Target, a GFA family protein from Acuticoccus (possibly one domain of it): MKSLTGECPCGSLSFGASGPAVWTVFCHCTECRDWSGSPLSLWVGFPSESVVFGGWILWRPGKSIDVMRGFCGKCGAAVIYRDRSMLQEETYVNGLLVHEPDRVKPAGHAFWRERISYIACSDDLPRWEGYSRARRLRLVES

Starting binder, a nanobody of 114 residues: QVQLVESGGGLVQVGGSLRLSCVVSGSDFSYDLVGWYRQAPGKRREMVADIDHDGIARYAGSVKGRFTISRDNAKKTSYLQMNNVKPEDTGVYYCRLDGNRIYWGQGTQVTVSS

The two are predicted to dock like this:
């Protein structure tokens, strides 16, 4: 069984996931940028029951009723994105907070059209119009 | 050990009211997201309402204006006030707590009769 662990910068909020990630993605959407203060986010997704957290989580509702966002209650780091829109509920962790984050392998770029235009991404990964909400992503020609 | 115990379910006539309670033990509760879900026979469990630590509530469209979720952090309790109930509100109502893990209660049956 493949496991993944990580923690917020202060160490108070930790996470562990069992089994393989269902999806790993760069997200360029406006909501992720607003809540993180970053031009994009890296999310590593799992079935929600496969992820266990230690410490204090400050939960905030997303704009969609299906979305919840989790932050470290002590340091404020953006750690968790939970999506209830899928047949199986998914919980994403911030891929940059995973121990050994270079081993995370993104599958592509979600919400590409919402990207900050002066941030260049030179990889050859797929660029999509959306991501997990409909399961059927449309490619955006780069 | 976190436990969630729902109560207040039962038989109610169309247009009537019920109040469900969910008492939480083994958790601080005050910072957790608490919600109510329901499952009718042969259907998927669906979200009904949730409420964050600041008291900001969200509702499924099918219950908005008829149901009210609340929380009492001192009693570690969430309430779901169900007004003007309809036959489609029939189902098992579950309390859910989003803390360090997702916790579910055992459920309480609500049956709306005409």
């Amino acid at each position: 069984m493949k496991s993944l662990t990580g923690e917020c910068p202060c160490g108070s909020l930790s996470f562990g996931a069992s089994g393989p990630a269902v999806w790993t993605v760069f997200c360029h959407c406006t909501e992720c940028r607003d809540w993180s203060g970053s031009p994009l986010s890296l999310w590593v997704g799992f079935p929600s029951e496969s992820v266990v957290f230690g410490g204090w989580i400050l939960w905030r509702p997303g704009k969609s009723i299906d979305v919840m966002r989790g932050f470290c209650g002590k340091c404020g780091a953006a750690v968790i994105y939970r999506d209830r829109s899928m047949l199986q509920e998914e919980t994403y962790v911030n891929g940059l907070l995973v121990h050994e984050p270079d081993r995370v392998k993104p599958a592509g770029h979600a919400f590409w059209r919402e990207r900050i235009s002066y941030i260049a991404c030179s990889d050859d990964l797929p660029r999509w119009e959306g991501y997990s909400r409909a399961r059927r992503l449309r490619l955006v020609e780069s | 050990q976190v436990q969630l115990v729902e109560s207040g379910g039962g038989l109610v006539q169309v247009g009537g009211s019920l109040r469900l309670s969910c008492v939480v033990s083994g958790s601080d509760f005050s910072y957790d997201l608490v919600g109510w879900y329901r499952q009718a026979p042969g259907k998927r469990r669906e979200m009904v309402a949730d409420i964050d630590h600041d008291g900001i509530a969200r509702y499924a469209g099918s219950v908005k204006g008829r149901f009210t979720i609340s929380r009492d952090n001192a009693k570690k309790t969430s309430y779901l006030q169900m007004n003007n109930v309809k036959p489609e509100d029939t189902g098992v109502y579950y309390c859910r707590l989003d803390g360090n893990r997702i916790y579910w209660g055992q459920g309480t049956q609500v049956t709306v009769s005409s």

The site centers on the target's strand from Ile57 to Pro61, along with neighboring Phe53, Trp56, Ile65 and Met68 and the charged Arg82, Arg84 and Glu89. The nanobody meets it with its CDR loops and part of its framework. Numbering is sequential along each chain and follows no antibody scheme. All structures and outcomes here are computed, not measured. Each mutant is made from, and compared with, the best design so far, called the working design.

The first mutant has glycine in place of Tyr59, lysine in place of Arg96 and glycine in place of Asp98. Tyr59, in CDR2, grazes the target's Ile65. In CDR3, Arg96 pairs with the target's Glu89, while Asp98 pairs with its Arg82, hydrogen-bonds to Trp59 through backbone and lies against Trp59 and Met68. Predicted binding after these substitutions is greatly reduced, and they are dropped. No reliable pose emerges. Lost charge pairing or a floppier backbone could be responsible, but the substitutions cannot be separated.

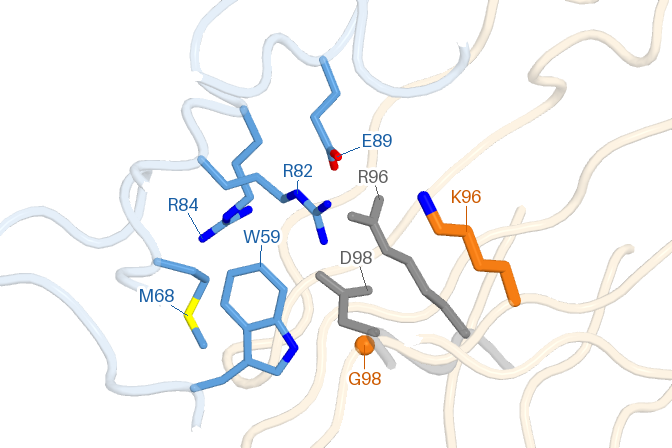
Glycine in place of Asp98 and lysine in place of Arg96 near the target's Trp59, Met68, Arg82, Arg84 and Glu89, with old side chains gray, new ones orange and target residues blue. Only one of the repeated predictions is pictured each time, with dashes for its possible hydrogen bonds; the discussion ignores those that don't recur across predictions.

Next comes tyrosine in place of Ile56, a CDR2 residue with no consistent target contact. The mutant is predicted to be on par with the working design and is not kept. The tyrosine reaches the target's Pro61, but this peripheral contact apparently adds little.

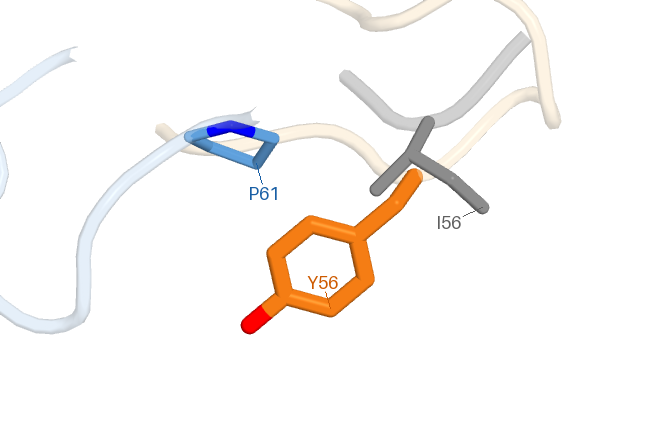
Tyrosine in place of Ile56, beside the target's Pro61.

In CDR1, phenylalanine goes in place of Leu33, which rests against the target's Trp59 and Met68. Carrying it, the binder is predicted to bind better, and this becomes the working design. The ring keeps those partners and extends to the target's Arg60 and Pro61, although the binder's Asp98 stops packing against Trp59. Broader coverage of this largely nonpolar patch probably explains the gain.

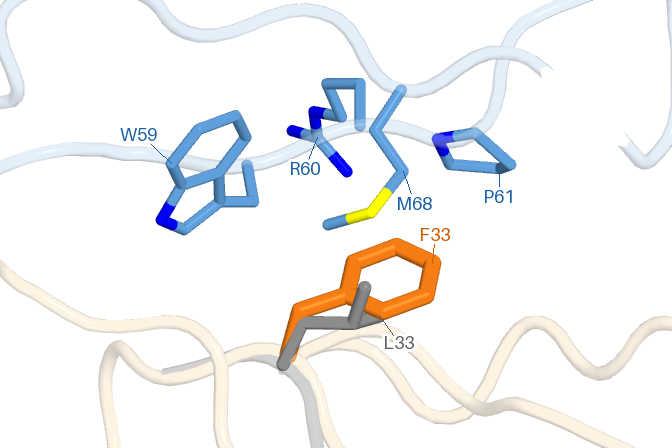
Phenylalanine in place of Leu33, with the target's Trp59, Arg60, Pro61 and Met68.

Glutamate in place of Asp98 lengthens the CDR3 acid, which pairs with the target's Arg82, touches Met68 and makes a backbone hydrogen bond with Trp59. In the model, this mutant associates far less readily than the working design, and it is discarded. Glutamate keeps those contacts and even adds a salt bridge to the target's Arg84. However, the binder's Gly99 loses a backbone hydrogen bond with the target's Trp59, and Asn100 loses contacts with its Phe53 and Gly55. The extra methylene seems to displace the adjoining loop.

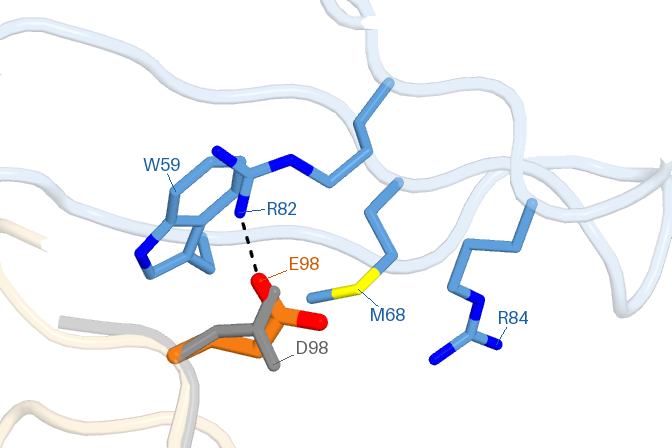
Glutamate in place of Asp98, with the target's Trp59, Met68, Arg82 and Arg84.

Further along CDR3, glutamine goes in place of Asn100, which lies against the target's Phe53, shares a backbone-to-backbone hydrogen bond with it and also bonds to the backbone of Gly55. So edited, the binder is expected to bind about as strongly, and asparagine stays. Glutamine retains these contacts and adds the target's Gly54. The main-chain bond, available to either residue, may be what matters.

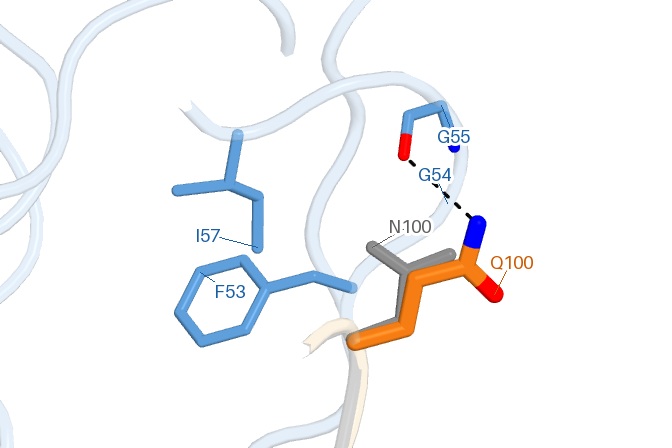
Glutamine in place of Asn100, with the target's Phe53, Gly54, Gly55 and Ile57.

Tyrosine in place of Ile56 is now tested alongside Phe33, where the isoleucine just brushes the target's Pro61. Predicted affinity is roughly preserved, and the working design stands. The ring sits more fully against Pro61, with no evident benefit.

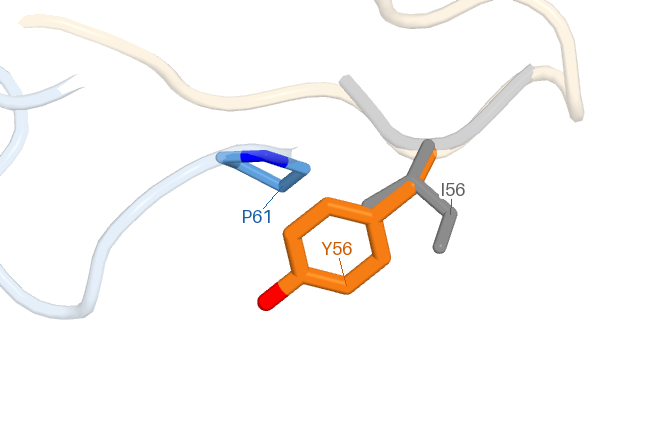
Tyrosine in place of Ile56 in the Phe33 background, next to the target's Pro61.

Also in CDR2, phenylalanine goes in place of Asp52, which forms a salt bridge with the target's Arg60 and touches Pro61. Predicted binding after this substitution is improved, and the mutant becomes the working design. The ring spreads over the target's Trp59, Arg60, Pro61 and Met68. Around it, the binder's Phe33 gives up Pro61, Arg58 loses a hydrogen bond to the target's Gly62, and Asp98 shifts its packing from Met68 to Trp59. Burying this greasy surface appears to be worth more than the salt bridge.

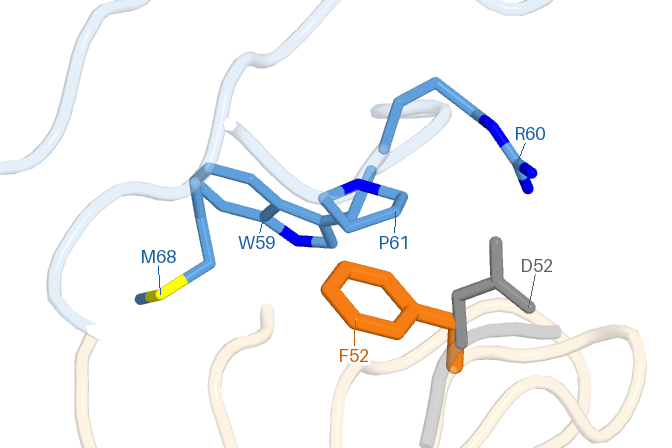
Phenylalanine in place of Asp52, with the target's Trp59, Arg60, Pro61 and Met68.

With Phe52 present, tyrosine again goes in place of Ile56, which here skims the target's Arg60 and Pro61. The model puts the mutant level with the working design, so isoleucine remains. Tyrosine once more leans on Pro61, suggesting that this position is tolerant but contributes little.

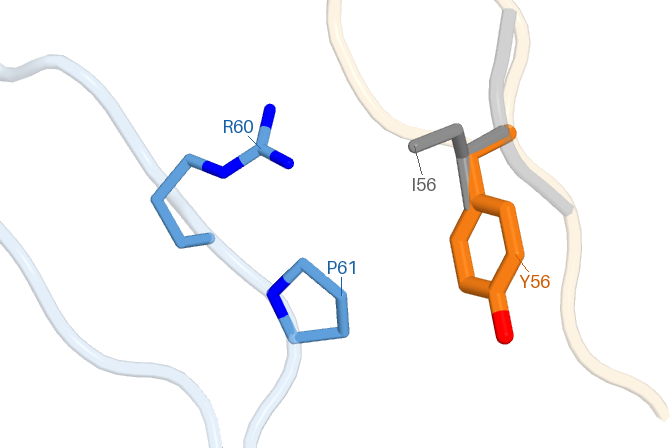
Tyrosine in place of Ile56 in the Phe52 background, near the target's Arg60 and Pro61.

Another mutant has phenylalanine in place of Asp98, the residue that pairs with the target's Arg82 and both packs against and hydrogen-bonds to Trp59. Carrying it, the binder is predicted to bind far worse, and it is set aside. The ring merely lies against Arg82, without the salt bridge or the Trp59 contacts. Given the glutamate result, this position probably needs aspartate's short reach as well as its charge.

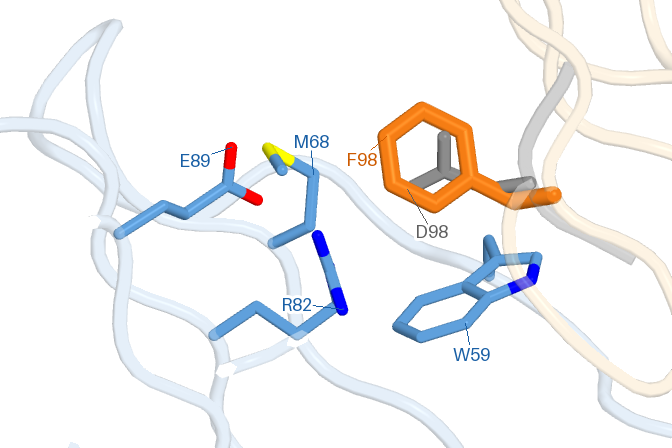
Phenylalanine in place of Asp98, with the target's Trp59, Met68, Arg82 and Glu89.

The next mutant combines isoleucine in place of Tyr31, aspartate in place of Phe52 and glutamine in place of Asn100. Tyr31, in CDR1, rests on the target's Trp56, Phe52 covers the patch around Trp59 and Pro61, and Asn100 bonds to the Phe53 backbone. The mutant is modelled as associating less readily, and it is not kept. Ile31 only grazes the target's Trp56 and Ile57, while Gln100 touches Phe53, Gly54 and Gly55 without the bond to Phe53. Asp52 regains the Arg60 salt bridge but leaves Trp59 and Met68. Reversing the earlier gain at position 52 is a plausible cause, though this mutant does not isolate it.

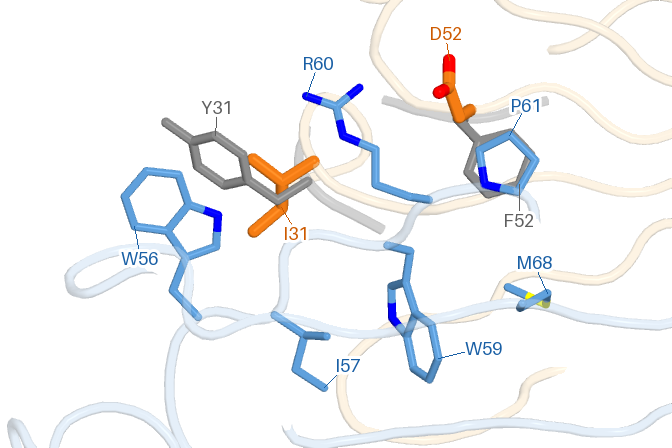
Aspartate in place of Phe52 and isoleucine in place of Tyr31, with the target's Trp56, Ile57, Trp59, Arg60, Pro61 and Met68.

Isoleucine in place of His53 alters a CDR2 residue that sits against the target's Leu58. With this substitution, the binder is expected to bind about as strongly, and histidine is retained. Isoleucine hardly reaches Leu58, so that contact probably bears little load.

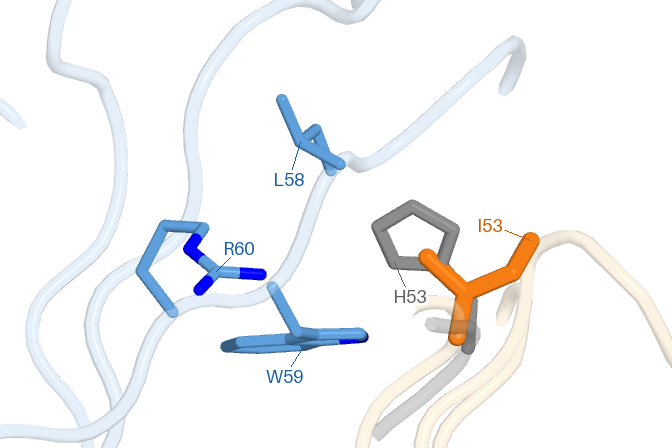
Isoleucine in place of His53, with the target's Leu58, Trp59 and Arg60.

Methionine in place of Phe52 puts a flexible chain where a ring contacts the target's Trp59, Arg60, Pro61 and Met68. Predicted affinity slips, and phenylalanine stays. Methionine reaches all of these except Met68, and the binder's Arg58 recovers its hydrogen bond to the target's Gly62. Being nonpolar is apparently not enough here, and a broad, rigid ring likely fills the space better.

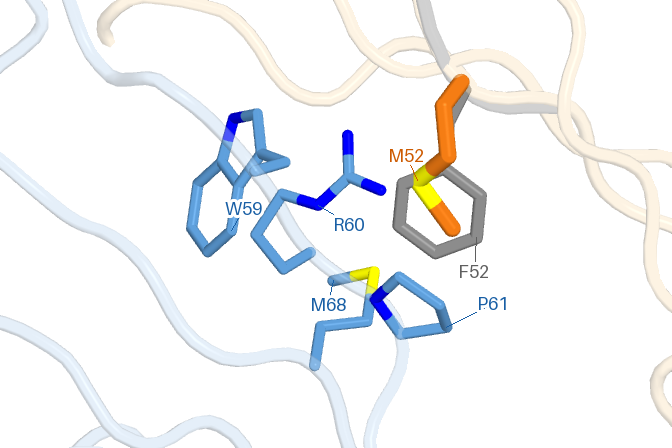
Methionine in place of Phe52, with the target's Trp59, Arg60, Pro61 and Met68.

Arginine in place of Tyr31, leucine in place of Phe33 and alanine in place of Gly99 are made together. Tyr31 lies on the target's Trp56, Phe33 on Trp59 and Met68, and Gly99, in CDR3, just brushes Ile57. Predicted binding is improved, and all three substitutions pass into the working design. Arg31 and Leu33 keep their predecessors' partners, Ala99 lightly touches the target's Ile57 and Trp59, and the framework's Tyr37 now packs against the target's Arg84. These small shifts do not clearly explain the gain, and no single substitution can be credited. With Phe52 covering the target's Pro61, a ring at position 33 may simply be unnecessary.

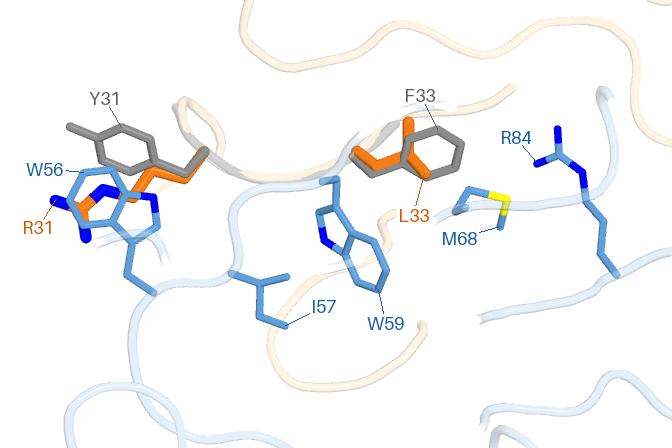
Leucine in place of Phe33 and arginine in place of Tyr31, with the target's Trp56, Ile57, Trp59, Met68 and Arg84.

Isoleucine then goes in place of Asn100, whose backbone bonds to that of the target's Phe53. The mutant is predicted to match the working design and is not adopted. Isoleucine keeps the bond and packs against Phe53, consistent with an interaction that depends little on the side chain.

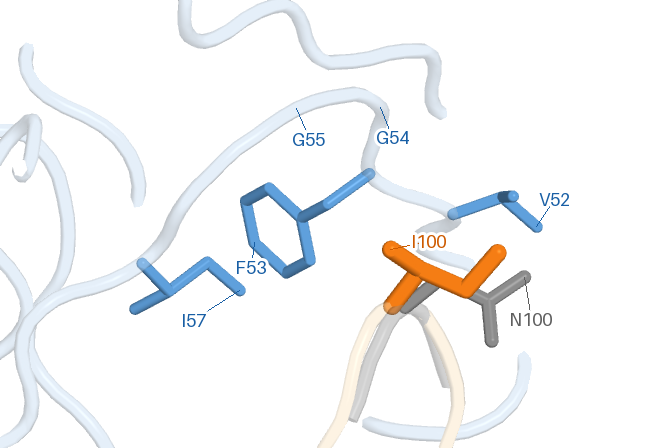
Isoleucine in place of Asn100, with the target's Val52, Phe53, Gly54, Gly55 and Ile57.

Isoleucine in place of Arg31 changes the residue lying on the target's Trp56. Carrying it, the binder is predicted to bind like the working design, and arginine stays. Isoleucine also rests on Trp56, so positive charge seems dispensable here.

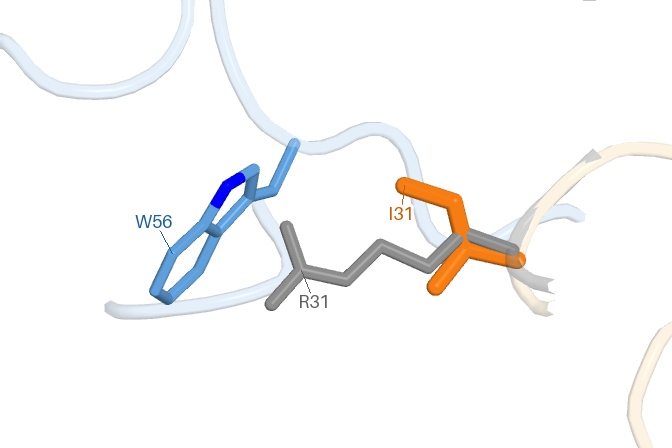
Isoleucine in place of Arg31, beside the target's Trp56.

The best design overall has arginine in place of Tyr31, phenylalanine in place of Asp52 and alanine in place of Gly99, with the original Leu33 restored. It is predicted to bind far better than the starting nanobody, and its interface is modelled with confidence.

Final binder: QVQLVESGGGLVQVGGSLRLSCVVSGSDFSRDLVGWYRQAPGKRREMVADIFHDGIARYAGSVKGRFTISRDNAKKTSYLQMNNVKPEDTGVYYCRLDANRIYWGQGTQVTVSS

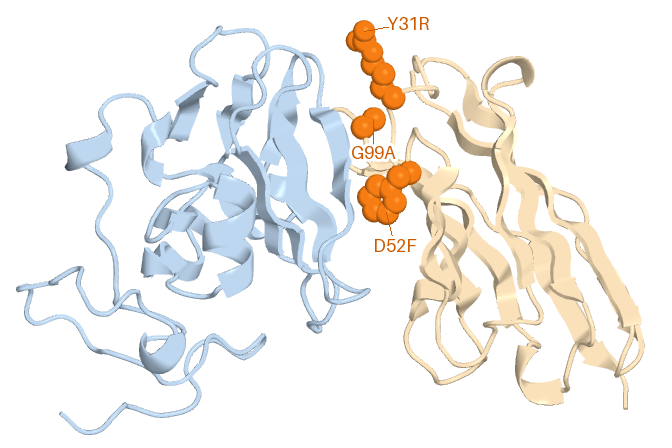
The whole final complex, with the target pale blue, the binder pale orange and side chains that differ from the start as orange spheres.

Against this target, the predictions favor an aromatic ring at binder position 52, covering the target's Trp59, Arg60, Pro61 and Met68, with a hydrophobic neighbor at 33, where leucine serves once Phe52 is present. They also favor aspartate at 98, paired with the target's Arg82 and holding CDR3 against Trp59. The best design retains salt bridges from Asp50, Asp54 and Arg96 to the target's Arg84, Arg60 and Glu89, respectively, and hydrogen bonds from Arg58 to the target's backbone around Ile65, though none is tested alone.

Binder positions 31, 53, 56 and 100 look more forgiving: arginine or isoleucine can lie on the target's Trp56, and several side chains preserve the backbone bond to its Phe53. The predictions argue against aspartate or methionine at 52, a longer or bulkier residue at 98, and the combination of glycines at 59 and 98 with lysine at 96.